The binder, a nanobody, covers a patch of flavodoxin where several loops meet neighbouring helices, mixing lysines and exposed backbone with aromatic and aliphatic side chains.

Flavodoxin target: MKNVVVIYKSKYGSTKKYAKWLSELLSCDIFETKNINIEKVMKYDTIILGGGLYACNIAGISFLKKNYKELQKKNLVVFGVGAAPYDDEVIKKLREVNFKDELNKIPCFYCRGAWDETKMSFIDYTLCSFFKKSIAKKERQGLKPAEAPLLSGEAFDWCNKENLTPILDYIREL

Starting nanobody: QVQLQESGGGLVQPGGSLRLSCAASGTISLDGPVGWYRQAPGKERELVASILNPSLTIYAESVEGRFTISRDNVKNTLYLQMNSLKPEDTAMYYCRDYDDDSWGQGTQVTVSS

All structures and effects here are computed predictions, and none rests on measurement. Residues are numbered sequentially along each chain, not by an antibody scheme. Each candidate mutates the running best, initially the starting nanobody, and its mutations carry forward only if it takes that place.

## Candidate 1

Q: Binder D101, in CDR3, has no steady target contact. What does D101→E do?

A: It is predicted to strengthen binding and gives the new running best. E101 forms a salt bridge with target K11, probably because the extra methylene extends the carboxylate's reach.

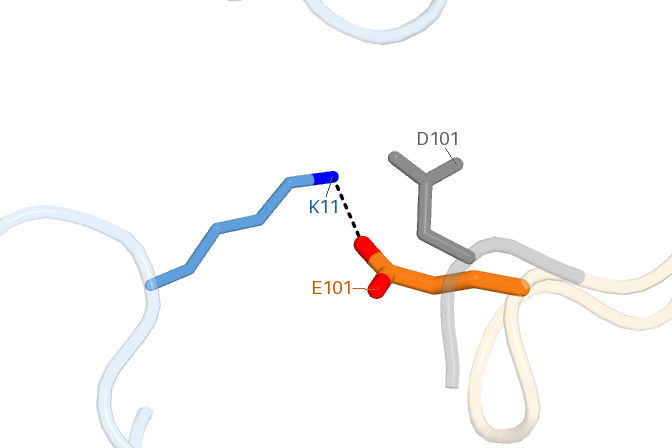
D101→E beside target K11, with the old side chain gray, the new one orange and the target's residues blue. These views use one predicted model apiece and draw its polar contacts as dashes; the text counts only contacts that most of the models share.

## Candidate 2

Q: In CDR2, N53 hydrogen-bonds to the backbone of target A55 and rests against target V97, which binder P54 grazes. How does N53→L/P54→S fare?

A: The pair is predicted to be strongly deleterious. No reliable binding orientation emerges. Leucine cannot make asparagine's side-chain hydrogen bond, and serine is more flexible than proline, so either could be responsible.

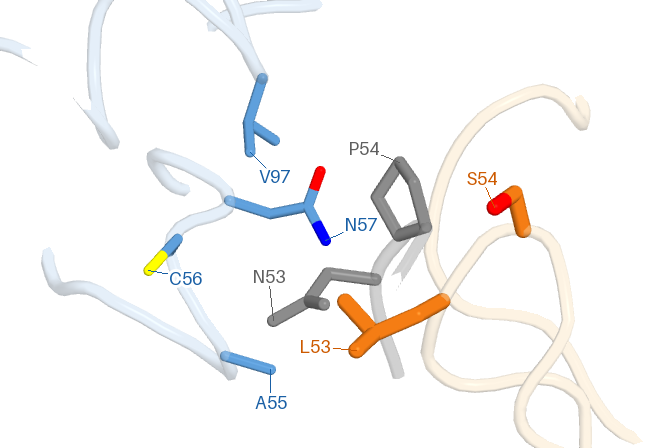
N53→L/P54→S with target A55, C56, N57 and V97.

## Candidate 3

Q: Binder L52 touches target A55 and L127, and its backbone bonds to target N57. Binder Y98 lies against target Y54, I123 and L127. What follows from L52→F/Y98→V?

A: Predicted binding weakens greatly, and the nanobody cannot be placed with confidence. Enlarging one side chain while shrinking the other may spoil the hydrophobic fit.

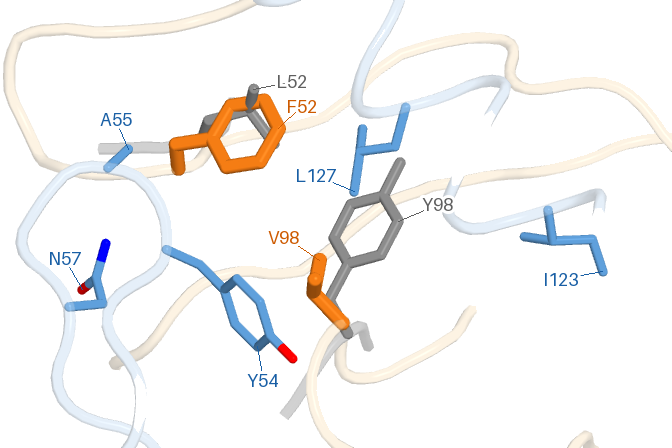
L52→F/Y98→V with target Y54, A55, N57, I123 and L127.

## Candidate 4

Q: In CDR3, R96 has no steady partner, while D99 holds target K9 by a backbone hydrogen bond and a salt bridge. What about R96→P/D99→E?

A: A large benefit is predicted, making this the running best. P96 meets target I123, and E99 keeps the salt bridge. The nanobody shifts, so its D31 bonds to the backbone of target G60 and S62 while its P33 leaves target Y54 and N57. Removing a positive charge near target lysines may help, though neither mutation is isolated.

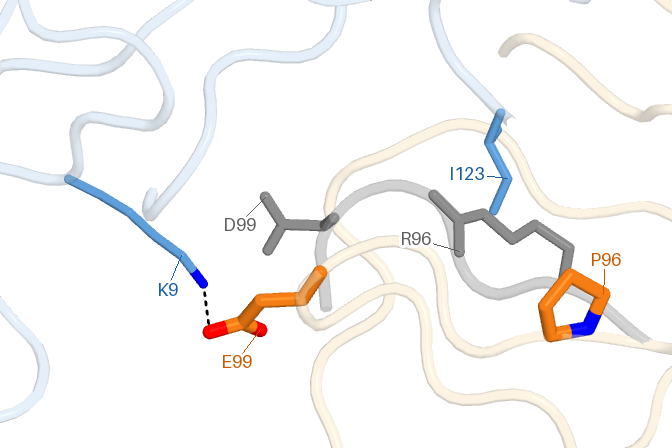
R96→P/D99→E with target K9 and I123, the old binder overlaid on the new pose.

## Candidate 5

Q: Binder I28, in CDR1, lacks steady contacts, P96 touches target I123, and E101 hydrogen-bonds to target S121 and the backbone of target F122 and I123. What does I28→V/P96→R/E101→D do?

A: It is predicted to weaken binding sharply. R96 pairs with target D124 but sits near the like charge of target K11, which D101 only brushes. The nanobody moves, and its D31 loses its bonds to the target backbone. Repulsion and lost hydrogen bonds plausibly outweigh the new salt bridge.

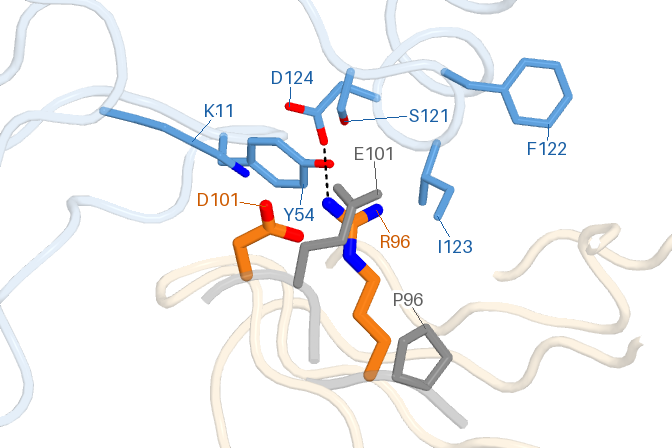
P96→R/E101→D with target K11, Y54 and S121 to D124.

## Candidate 6

Q: Binder P54 skims target N57, V97 and K100, while E101 grips target S121 to I123. How does P54→V/E101→N compare?

A: It is predicted to be very deleterious. V54 settles against target V97, but N101 touches target S121 without the former hydrogen bonds. A shorter, neutral amide probably replaces glutamate poorly, although losing the proline may also matter.

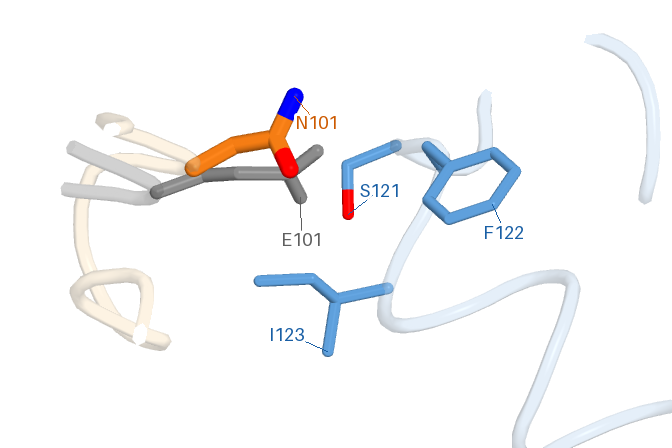
E101→N with target S121, F122 and I123.

## Candidate 7

Q: S29, in CDR1, makes no lasting target contact. What is the effect of S29→W?

A: The mutation is predicted to be neutral and is not kept. Tryptophan finds no steady partner either, which likely explains why its bulk matters little.

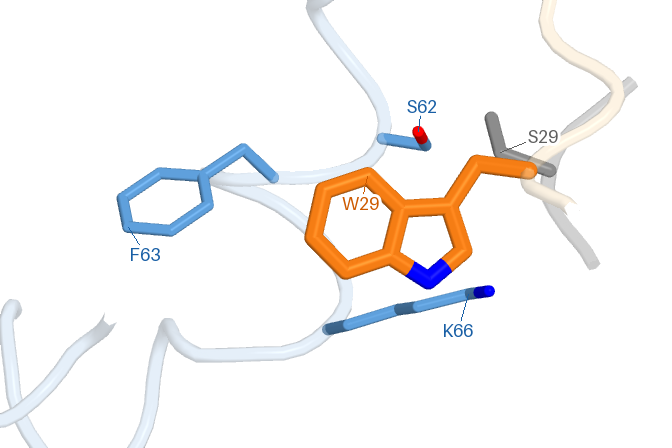
S29→W with target S62, F63 and K66.

## Candidate 8

Q: Binder D31 bonds to the target backbone from G60 to S62, and N53 to that of target A55. Binder Y98 touches target Y54 and I123 and hydrogen-bonds to target D124. What comes of D31→W/N53→R/Y98→Q?

A: Predicted binding is about unchanged, and the running best stays. W31 loses the hydrogen bonds, and R53 approaches the like charge of target K93. Q98, however, keeps tyrosine's partners and adds a backbone bond to target K11, while binder D100 pairs with target K9. Gains and losses may cancel.

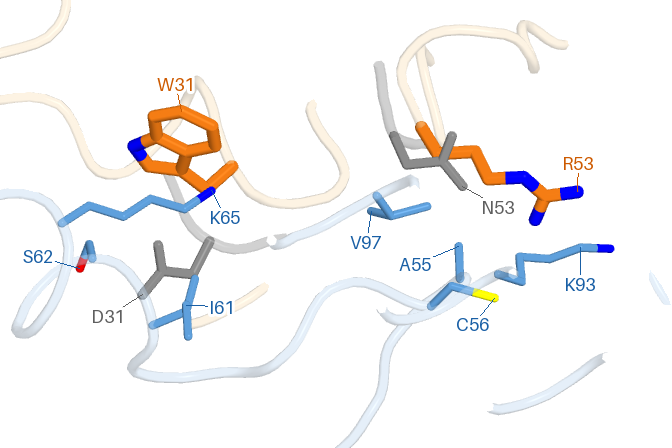
D31→W/N53→R with target A55, I61, S62, K93 and V97.

## Candidate 9

Q: S55, in CDR2, has no steady contact, and binder E101 bonds to target S121 to I123. What does S55→D/E101→D do?

A: It is predicted to be deleterious. D55 gains a salt bridge to target K93 but lies near the negative target E96. D101 touches target S121 and I123 without hydrogen bonds, again suggesting that aspartate is too short.

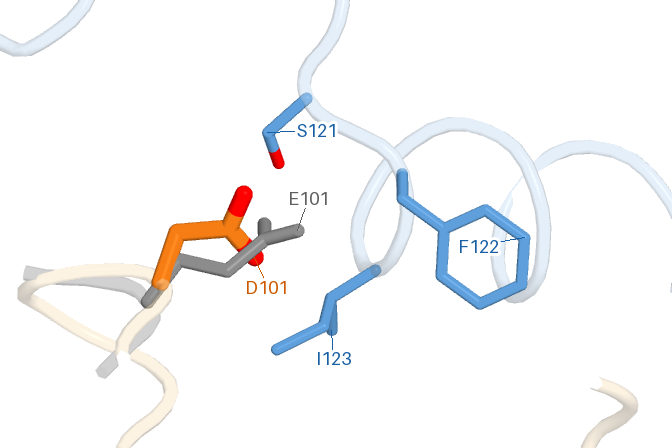
E101→D with target S121, F122 and I123.

## Candidate 10

Q: Binder I28 has no steady partner, while L52 touches target A55 and L127 and bonds through its backbone to target N57. How does I28→E/L52→I fare?

A: Weaker binding is predicted. I52 retains those contacts and E28 gains none, so the contacts leave this result unexplained.

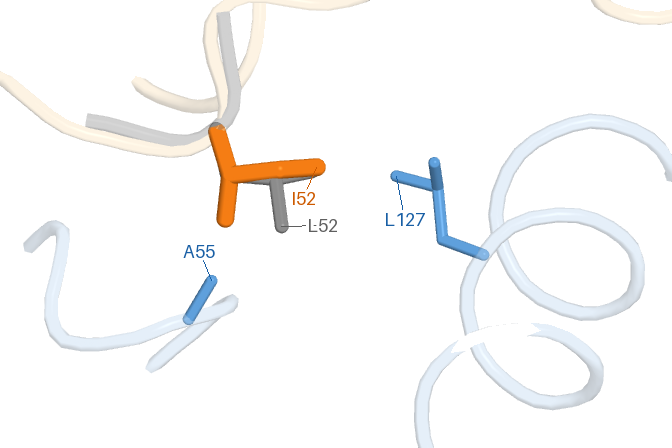
L52→I with target A55 and L127.

## Candidate 11

Q: Binder S29 and T57 (CDR2) lack steady contacts, and Y98 meets target Y54, I123 and D124. What about S29→W/T57→I/Y98→Q?

A: The combination is predicted to be beneficial and becomes the running best. W29 now lies against target S62 and K65, while I57 stays unengaged. Q98 keeps tyrosine's partners and adds a backbone bond to target K11, and binder P33 regains target Y54. W29 and Q98 each appear earlier in neutral candidates, so the gain may depend on context, and no single mutation earns the credit.

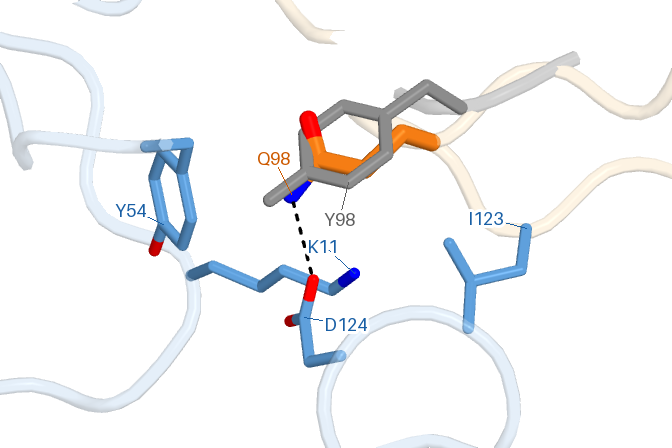
Y98→Q with target K11, Y54, I123 and D124.

## Candidate 12

Q: Binder L52 contacts target N57 and L127, and E99 forms a salt bridge with target K9. What follows from L52→Y/E99→Q?

A: The pair is predicted to weaken binding. Y52 trades leucine's partners for target Y54 and A55, and Q99 touches target K9 without the salt bridge. Either the bulky ring or the lost charge could be the cause.

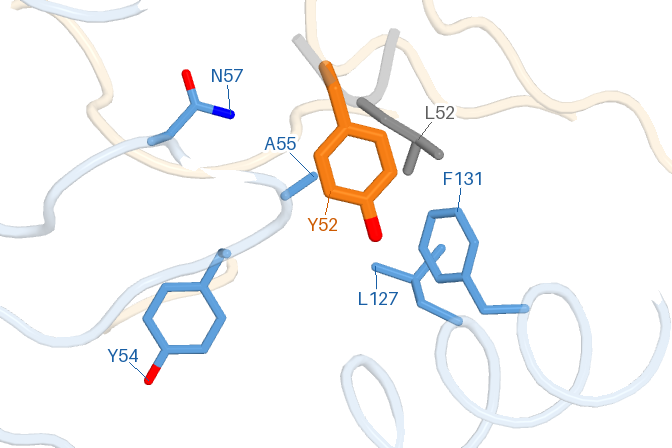
L52→Y with target Y54, A55, N57, L127 and F131.

## Candidate 13

Q: In CDR2, I58 rests on target F130, which Y59 only brushes. What does I58→L/Y59→L do?

A: The predicted effect is neutral, and neither mutation is kept. L58 preserves the contact and L59 has no steady one. Target F130 apparently accepts either aliphatic neighbour.

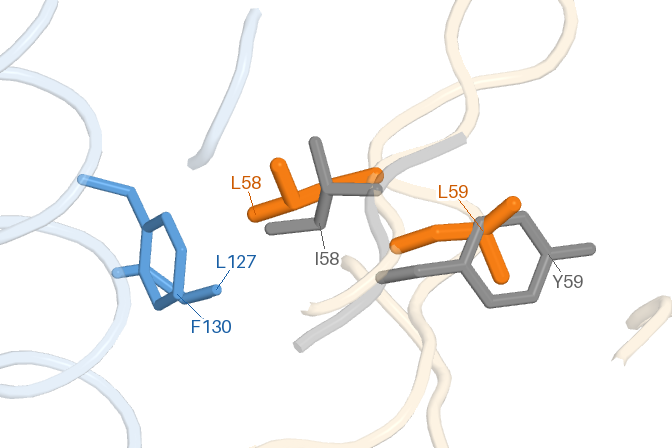
I58→L/Y59→L with target L127 and F130.

## Candidate 14

Q: Binder D31 hydrogen-bonds to target G60, I61 and S62, while D97 in CDR3 grazes target I123. How does D31→H/D97→E compare?

A: Little change in binding is predicted, so the running best stands. H31 merely touches target I61, and E97 remains marginal. Binder E99 gives up its salt bridge and bonds to the backbone of target G60, while binder D100 pairs with target K9. This rearrangement may offset the lost bonds.

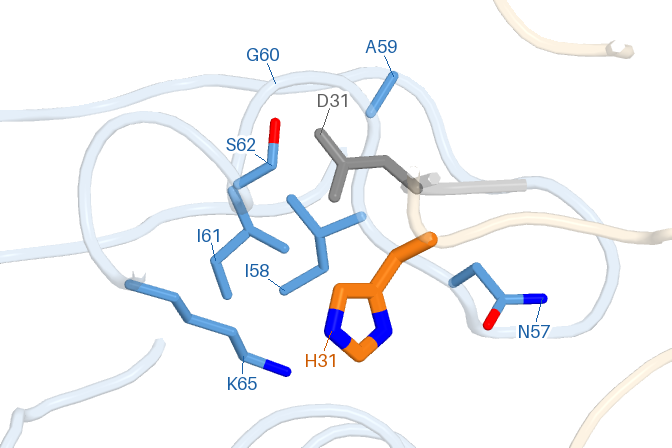
D31→H with target N57 to S62 and K65.

## Candidate 15

Q: Binder W29 touches target S62 and K65, Q98 bonds to target K11 and D124, and E101 engages target K11, S121 and I123. What comes of W29→S/Q98→Y/E101→D?

A: These reversions are predicted to be strongly deleterious. S29 disengages, and Y98 touches target I123 and L127 without hydrogen bonds. D101 keeps target K11 and S121 but loses I123, and binder D31 loses its bonds to target G60 and I61. The cost probably reflects several losses together.

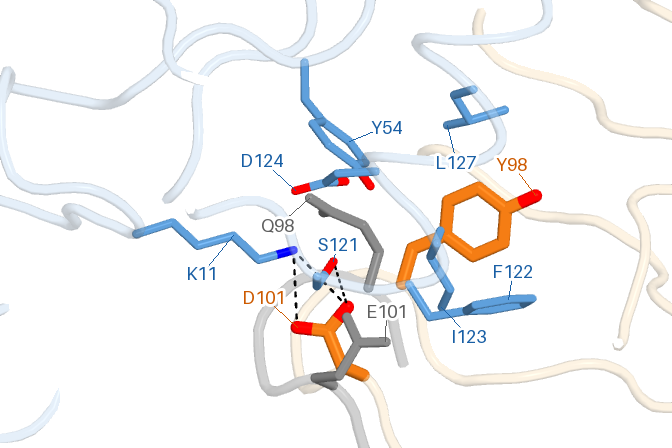
Q98→Y/E101→D with target K11, Y54, S121 to D124 and L127.

## What the predictions favor

Candidate 11 is the best overall and is predicted to bind far more strongly than the start. It carries S29→W/T57→I/R96→P/Y98→Q/D99→E/D101→E.

Final nanobody: QVQLQESGGGLVQPGGSLRLSCAASGTIWLDGPVGWYRQAPGKERELVASILNPSLIIYAESVEGRFTISRDNVKNTLYLQMNSLKPEDTAMYYCPDQEDESWGQGTQVTVSS

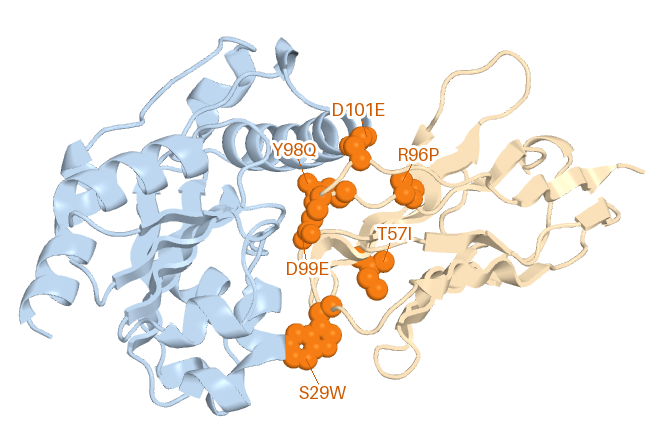
The final complex, with the target pale blue, the binder pale orange and side chains that differ from the start as orange spheres.

The predictions favor long acidic side chains in CDR3. E101, the only beneficial mutation tested alone, reaches target K11, S121 and the I123 backbone. Combined mutations support E99 for target K9, P96 against target I123, and Q98 between target Y54 and D124.

In CDR2, they favor keeping L52 against target L127, N53 bonded to the target A55 backbone, and an aliphatic residue at 58 for target F130. In CDR1, D31 and W29 cover target G60 to S62 and K65, though D31 appears replaceable when other contacts compensate. Framework Y37, R45, L47 and W103, never varied, cover target F122, I123 and F130.

The predictions disfavor shorter side chains at binder position 101, arginine at 96, a neutral residue at 99, and replacing L52 or P54, although most of these warnings come from mutations made together.